The target is the bacterial small ribosomal subunit protein bS16.

Target sequence: MVKIRLTRVGAKNKPAYRIVAMDSREPRDGKHLEILGFYDPKTDPATIQLKEERILYWLSQGAQPTDTVLSILKRYGVWDKFLAMKKSAKSSA

Starting nanobody, numbered sequentially along the chain: QVKLQQSGGGLVQPGGSLRLSCAASESIGDIDFAGWYRQAPGNQRELVATIIGRTTTYYADSVKGRFTISRDNAKNTVYLQMNNLEPGDTAVYYCNLLKIYRDGGGRDYWGQGTQVTVSS

Here is the predicted structure of the unmutated complex.
């Protein structure tokens, strides 16, 4: 099963995060399949980057976001786009 | 446990303005995301606006140019300034804060909801 999760990067006391697709069987800090975004709360303004098309691809393949990632995706409309795509695909089938 | 107290809603005529407030019981300086959602009867809860840190904002297309999200860390409060209100803005508005911990996990906090009604 593929999960979409945050993984910590950066220095011990200056964390930033990647949003990644990774196999759920991997350890938390294990090998990821694809980098899907980046979040750095320490920059001013704060840095947030989402690779929307790649996130939508992985979601369409059954990838499961963690609750934290889901909250972020909902904030940026990515989750609503996914639900719309899923509804449209089901109606066409 | 952070508690969120909302205020500022009410009844307003089309074209009017309201300012929603969301006061946190504890410091919000370490909160990663703050946001406002709304839910009209029979609809899903939808994002209205989000702010990251002090200045990075994102708005739903339906409210761009009319609504402004802001935060005041000294008052531990998040605001939503709503201008040029339309009947379609009628909903219960919820504030939300998201804290992301060092391990990449997170915790959402939700306010109790504030009714906004725009009627001609």
């Amino acid at each position: 099963m593929v999960k979409i999760r945050l993984t910590r990067v950066g220095a011990k006391n200056k964390p930033a995060y990647r949003i990644v697709a990774m196999d759920s069987r991997e350890p938390r800090d294990g090998k990821h399949l694809e980098i899907l975004g980046f979040y750095d709360p320490k920059t001013d303004p704060a840095t947030i980057q989402l690779k929307e098309e790649r996130i939508l691809y992985w979601l369409s393949q059954g990838a499961q976001p963690t609750d934290t990632v889901l909250s972020i995706l909902k904030r940026y409309g990515v989750w609503d786009k996914f639900l719309a795509m899923k509804k449209s695909a089901k109606s066409s089938a | 446990q952070v508690k969120l107290q909302q205020s500022g809603g009410g009844l307003v005529q089309p074209g009017g303005s309201l300012r929603l407030s969301c006061a946190a019981s504890e410091s919000i300086g370490d909160i990663d995301f703050a946001g406002w959602y709304r839910q009209a009867p029979g609809n899903q809860r939808e994002l209205v606006a989000t702010i990251i840190g002090r200045t990075t904002t994102y708005y739903a297309d339906s409210v761009k140019g009319r609504f402004t999200i802001s935060r005041d860390n000294a008052k531990n409060t998040v605001y939503l300034q709503m201008n040029n209100l339309e009947p379609g803005d009628t909903a219960v508005y919820y504030c939300n804060l998201l804290k992301i911990y060092r391990d990449g996990g997170g915790r959402d906090y939700w306010g109790q909801g504030t009714q906004v009604t725009v009627s001609s």

All structures and effects described here are computed, not measured in experiments.

## D108W

The reference is the best design so far, for now the starting nanobody. Its D108, in CDR3, forms a hydrogen bond with target S71 and a salt bridge with target R75. How does D108W affect the favourability of binding?

Prediction: The computed favourability goes down.

The mutant has no reliable pose. Tryptophan cannot supply the salt bridge, and its bulk probably suits this polar spot poorly.

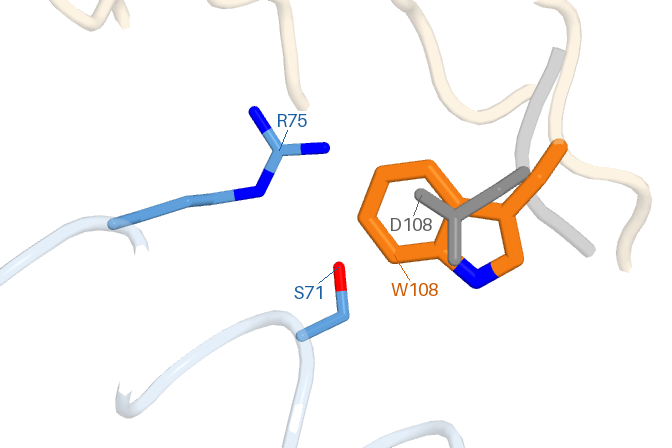
D108W overlaid on the reference pose near target S71 and R75, with the old side chain gray, the new one orange and target residues blue. Here and below, any dashes link polar atoms that lie close in one sampled model; some don't hold up in repeat predictions, and the text doesn't count them.

## G104R

Binder G104, in CDR3, grazes target L6, Y17 and T68. Does the G104R mutant bind more or less avidly than the reference?

Prediction: It is expected to bind less avidly.

Its placement is uncertain. A side chain here may crowd the target or deny the loop a shape that glycine allows.

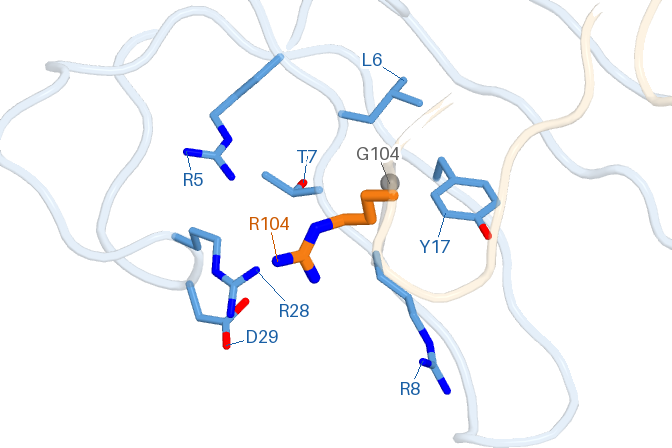
G104R with target residues including L6, R8, Y17 and R28.

## A34L

Binder A34, in CDR1, lightly contacts target R75. What does A34L do to target engagement?

Prediction: Engagement is modelled as weaker.

No dependable pose emerges. Leucine may be too large to sit beside target R75, or may disturb the nanobody's own packing.

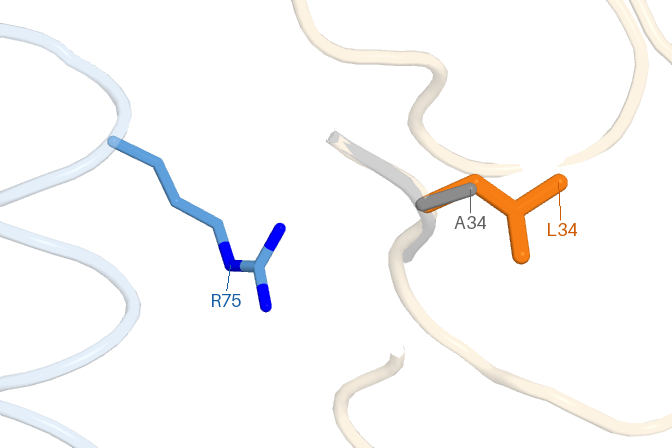
A34L overlaid on the reference pose beside target R75.

## F33L, Y58F, N96L and Y101R

Binder F33 (CDR1) rests against target Y39, I72 and R75, and binder Y58 (CDR2) against target Y76. In CDR3, N96 hydrogen-bonds to target R75, as does the backbone of Y101 to target Y17. What happens to binding with F33L, Y58F, N96L and Y101R together?

Prediction: Predicted binding decreases.

The complex is not modelled with confidence. Losing the ring at binder position 33 or the polar amide at 96 could matter, but no mutation can be singled out.

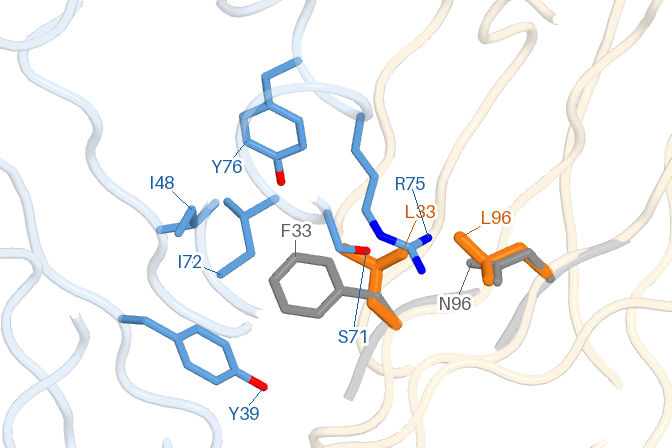
F33L and N96L overlaid on the reference pose near target Y39, I72, R75 and Y76.

## G104H

Imagine that G104H replaces the CDR3 glycine skimming target L6, Y17 and T68. How does affinity compare?

Prediction: Computed affinity is lower than the reference's.

Again the pose is unresolved. Histidine and arginine both lose to glycine, suggesting a need for space or backbone freedom.

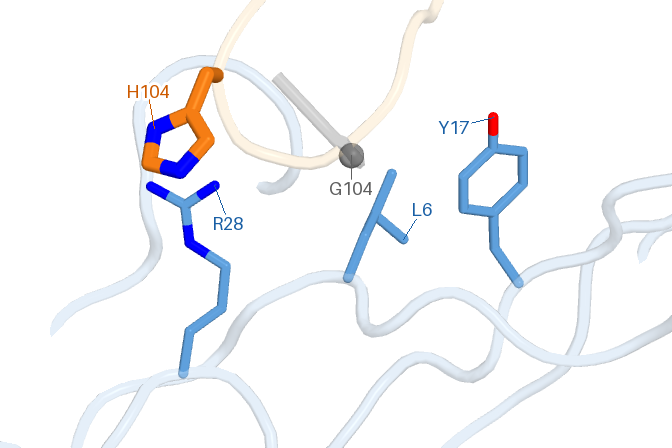
G104H overlaid on the reference pose near target L6, Y17 and R28.

## Y58V

Binder Y58 lays its CDR2 ring against target Y76. Does Y58V make the nanobody bind any differently?

Prediction: No, it is expected to bind much the same.

The ring may be dispensable, although an uncertain pose makes that reading tentative. The reference keeps tyrosine.

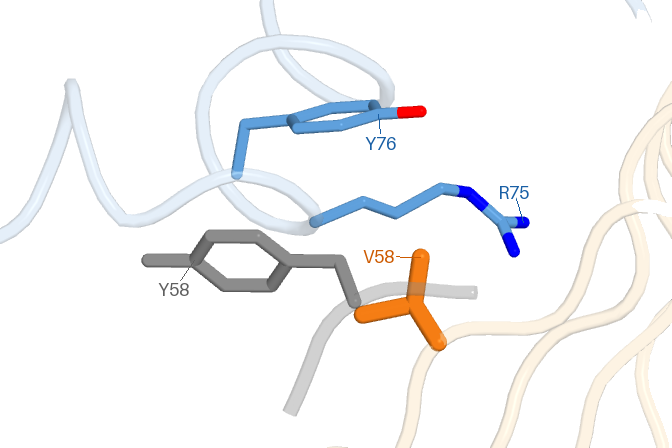
Y58V beside target R75 and Y76.

## I52F

Binder I52, in CDR2, only brushes target Y39, A46, I48 and Y76. How does I52F affect the favourability of binding?

Prediction: The modelled favourability is about the same.

Phenylalanine makes fuller contact with all four target residues, so filling this largely hydrophobic patch apparently brings no net benefit. Isoleucine stays.

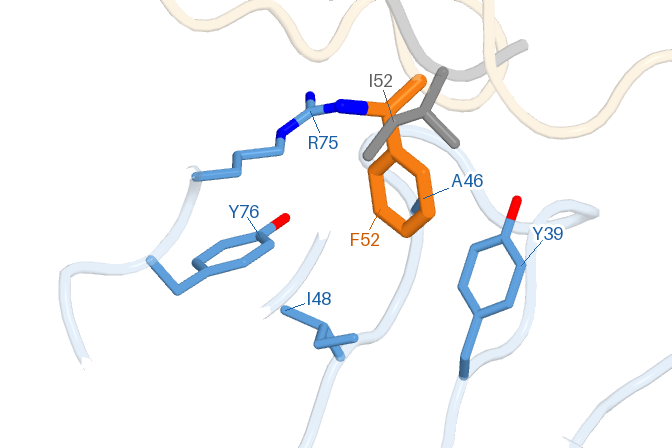
I52F near target Y39, A46, I48 and Y76, with the old binder overlaid on the new pose.

## F33K

Binder F33 nestles against target Y39, I72 and R75. Does the F33K mutant bind more or less avidly?

Prediction: It is predicted to bind less avidly.

No convincing pose is found. Lysine gives up a flat hydrophobic face and probably brings an unwelcome positive charge near target R75.

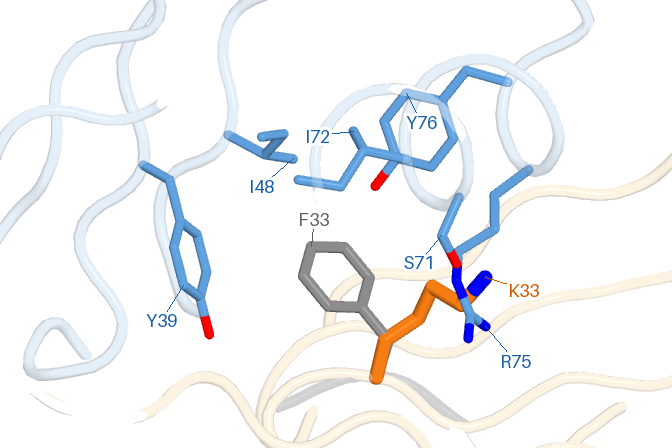
F33K overlaid on the reference pose near target Y39, I72 and R75.

## F33W, A34L, T56Y and R102A

Binder F33 contacts target Y39, I72 and R75, which binder A34 also grazes. In CDR2, T56 hydrogen-bonds to the backbone of target A46, while R102 in CDR3 lies near the like-charged target R8. What do F33W, A34L, T56Y and R102A together do to engagement?

Prediction: Engagement is expected to weaken.

The mutant's position is unclear. A34L is unfavourable alone and may contribute, leaving the other mutations impossible to judge.

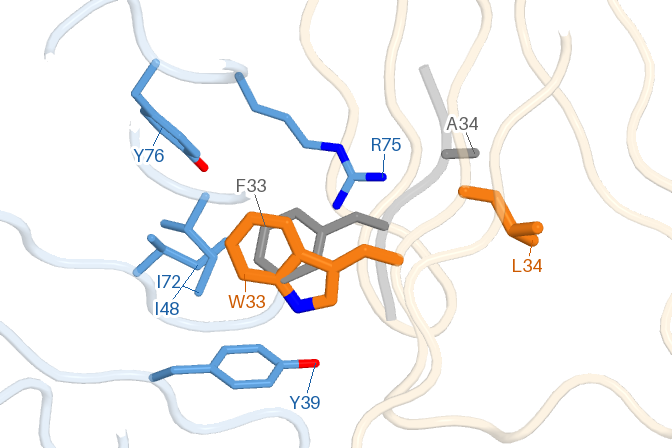
F33W and A34L near target Y39, I72, R75 and Y76.

## F33R

Suppose F33R replaces the CDR1 ring that meets target Y39, I72 and R75. What happens to binding?

Prediction: Computed binding decreases.

This pose is unreliable too. Together with the lysine result, it suggests that this patch prefers a hydrophobic ring to a positive charge.

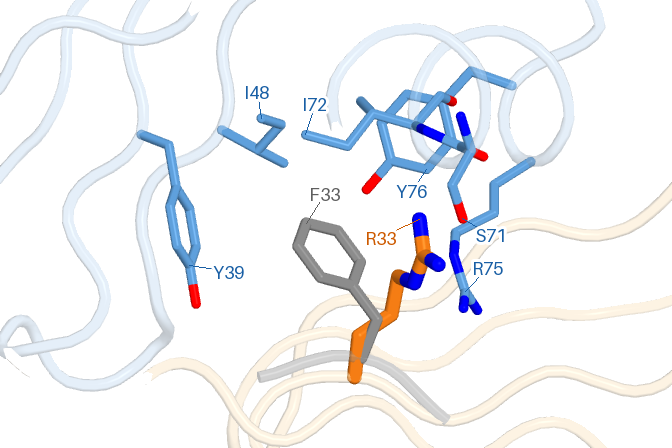
F33R overlaid on the reference pose near target Y39, I72 and R75.

## D103S

Binder D103, in CDR3, forms a salt bridge with target R28. Imagine a mutant differing only by D103S: how does its affinity compare?

Prediction: Predicted affinity is far higher, and this mutant becomes the reference.

Serine merely grazes target L6 and R28, while binder F33 gains contact with target Y76. These contacts hardly explain so large a gain. Perhaps the salt bridge did not repay the cost of stripping water from aspartate, or held the loop awkwardly.

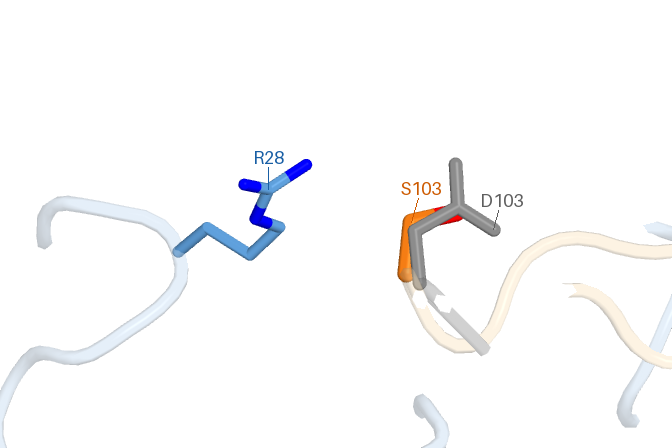
D103S beside target R28.

## I100L

Binder I100, in CDR3, sits against target L6, Y17, Y39 and T68. Does I100L make the nanobody bind any differently?

Prediction: No, modelled binding is essentially unchanged.

Leucine keeps these contacts except target T68. Elsewhere, binder F33 reaches target I48, and binder R102 leans on target R8. Either branched hydrophobic side chain seems adequate, and the reference keeps isoleucine.

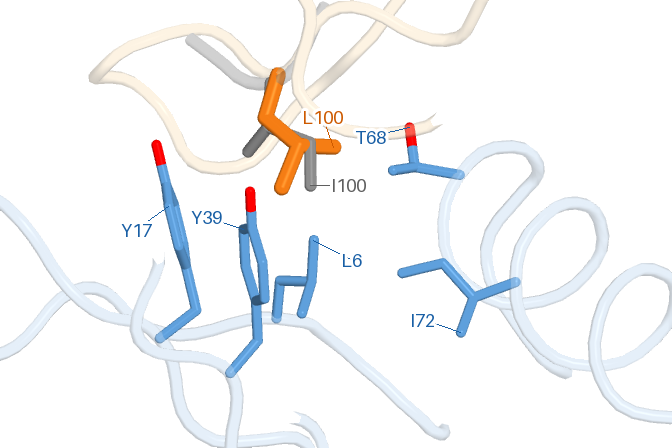
I100L among target L6, Y17, Y39 and T68.

## D30L, I31S, T56R and Y58K

Binder D30 and I31, in CDR1, make no lasting target contact. In CDR2, T56 hydrogen-bonds to the backbone of target A46, and Y58 now rests on target R75 and Y76. How do D30L, I31S, T56R and Y58K together affect the favourability of binding?

Prediction: The computed favourability goes up, and all four mutations join the reference.

Binder L30 settles against target P41 and K42. Binder S31 contacts and hydrogen-bonds to target Y17, and its backbone bonds to target Y39. Binder R56 keeps the bond to target A46 while lying along target P45 and A46, and binder K58 retains contact with target Y76.

Elsewhere, binder F33 reaches target I48, binder T55 hydrogen-bonds to target D44, and binder L98 meets target S71. Binder D32 loses its hydrogen bond and packing with target Y39, and binder T50 leaves target Y76. A broader grip from CDR1 and CDR2 plausibly explains the gain, though no single mutation can take the credit.

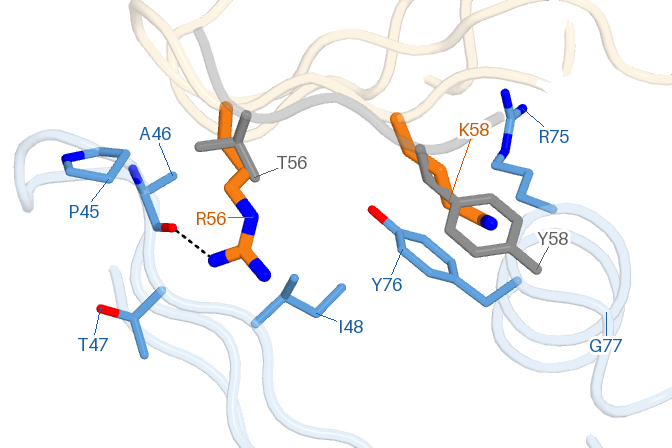
T56R and Y58K near target P45, A46, R75 and Y76.

## D32S

Binder D32, in CDR1, now only skims target Y39. Does the D32S mutant bind more or less avidly?

Prediction: It is expected to bind less avidly.

Serine makes the same faint contact, so the contacts do not explain the loss. Aspartate may help through its charge or by shaping the loop.

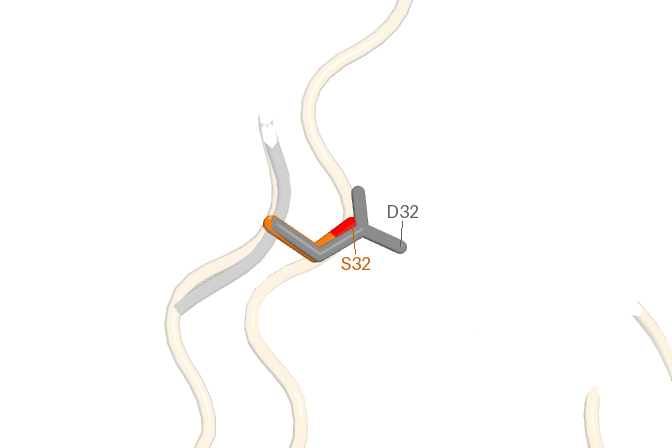
D32S, with no target residue close enough to be drawn.

## S31Y, F33L, N96Y and D108S

Binder S31 hydrogen-bonds to target Y17 and Y39, and binder F33 contacts target Y39, I48, I72, R75 and Y76. Binder N96 and D108 both hold target R75, with D108 also bonding to target S71. What do S31Y, F33L, N96Y and D108S together do to engagement?

Prediction: Modelled engagement is far weaker.

No trustworthy pose remains. Disturbing the CDR1 contacts and two polar partners of target R75 at once is a likely cause, with each mutation's share unknown.

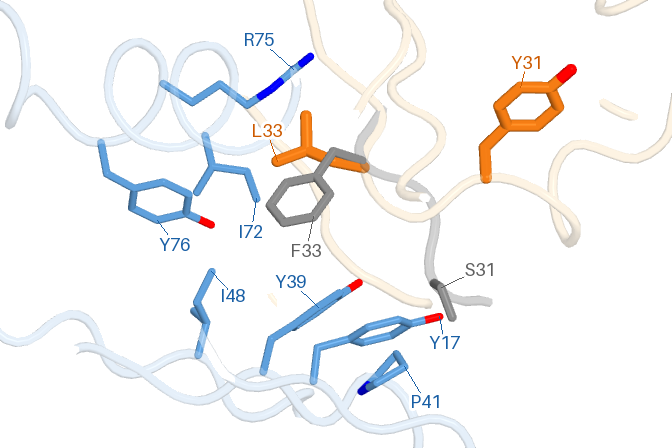
F33L and S31Y overlaid on the reference pose near target Y17, Y39, I72 and R75.

## I52A

Binder I52, in CDR2, now presses against target Y39, A46 and I48. What happens to binding with I52A?

Prediction: Predicted binding increases, and the mutation is carried forward.

Alanine only brushes those residues and target Y76. Binder T50 gains a hydrogen bond to target R75 and binder R56 reaches target I48, while binder F33 loses that contact. Phenylalanine's extra packing brought no gain in the earlier background, so bulk seems unnecessary here, and a small side chain may let its neighbours settle closer.

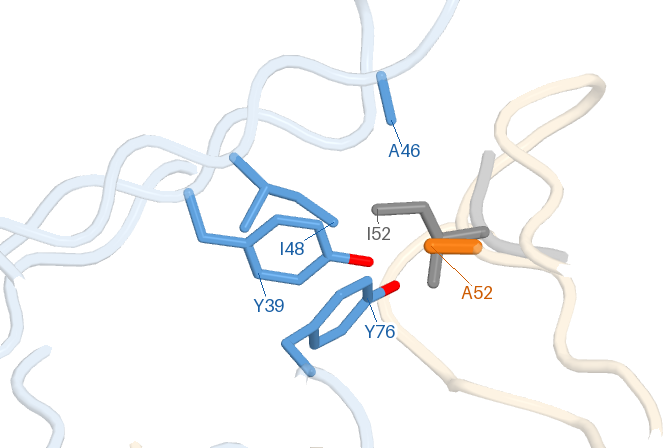
I52A near target Y39, A46, I48 and Y76.

## D32M, G35K, A52L and S103D

All four binder positions touch the target lightly: D32 at target Y39, G35 (CDR1) at target R75, A52 at target Y39, A46, I48 and Y76, and S103 at target L6 and R8. Imagine D32M, G35K, A52L and S103D together: how does affinity compare?

Prediction: Computed affinity is far lower than the reference's.

The mutant cannot be placed reliably. It reverses D103S, restores bulk at binder position 52, removes binder D32 and may put a positive charge near target R75. Any of these could contribute.

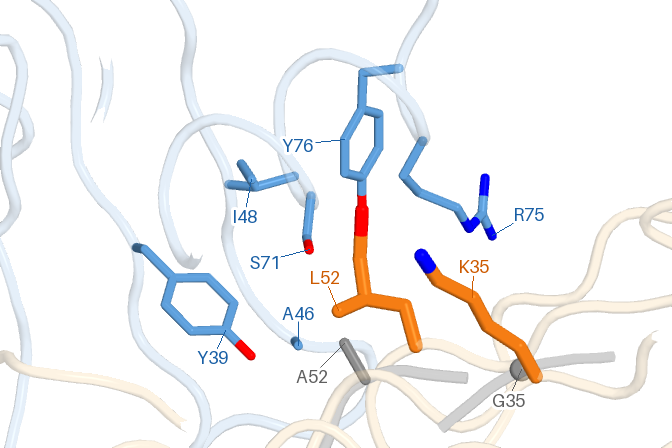
A52L and G35K near target Y39, A46, I48 and R75.

## What the predictions favor

The best design overall carries D30L, I31S, I52A, T56R, Y58K and D103S. It has a confidently modelled interface and is predicted to bind far better than the starting nanobody.

Final sequence: QVKLQQSGGGLVQPGGSLRLSCAASESIGLSDFAGWYRQAPGNQRELVATIAGRTRTKYADSVKGRFTISRDNAKNTVYLQMNNLEPGDTAVYYCNLLKIYRSGGGRDYWGQGTQVTVSS

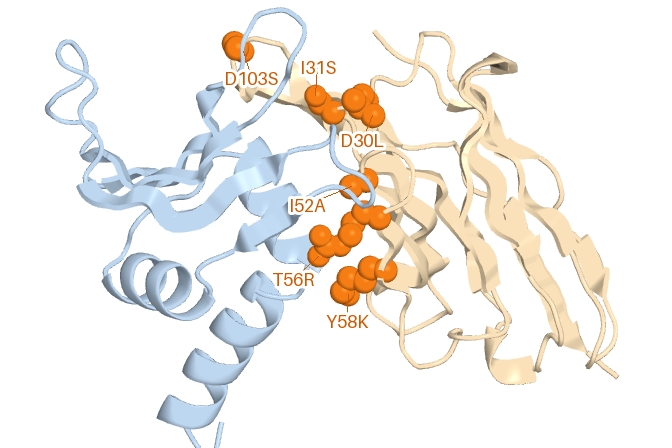
The final complex, with the target pale blue, the binder pale orange and side chains that differ from the start shown as orange spheres.

The predictions favor surrounding target R75 with polar partners: an acid at binder position 108 and hydrogen bonds from binder T50 and N96, supported by packing from binder L47 and L98. Beside these, phenylalanine at binder position 33 covers target Y39, I72, R75 and Y76. Isoleucine or leucine at binder position 100 suits target L6 and Y17, and the backbone of binder G106 bonds to target T68.

Around this core, the models favor binder L30 against target P41 and K42, binder S31 bonding to target Y17 and Y39, binder R56 along target P45, A46 and I48, and binder K58 on target Y76, though these four were only tested together. They also prefer alanine at binder positions 34 and 52, aspartate at 32, serine at 103 and glycine at 104.

The changes predicted to hurt include a positive charge at binder position 33, bulk at 34 or 104, and tryptophan in place of the acid at 108. Aspartate at 103 is also best avoided, even though it can form a salt bridge.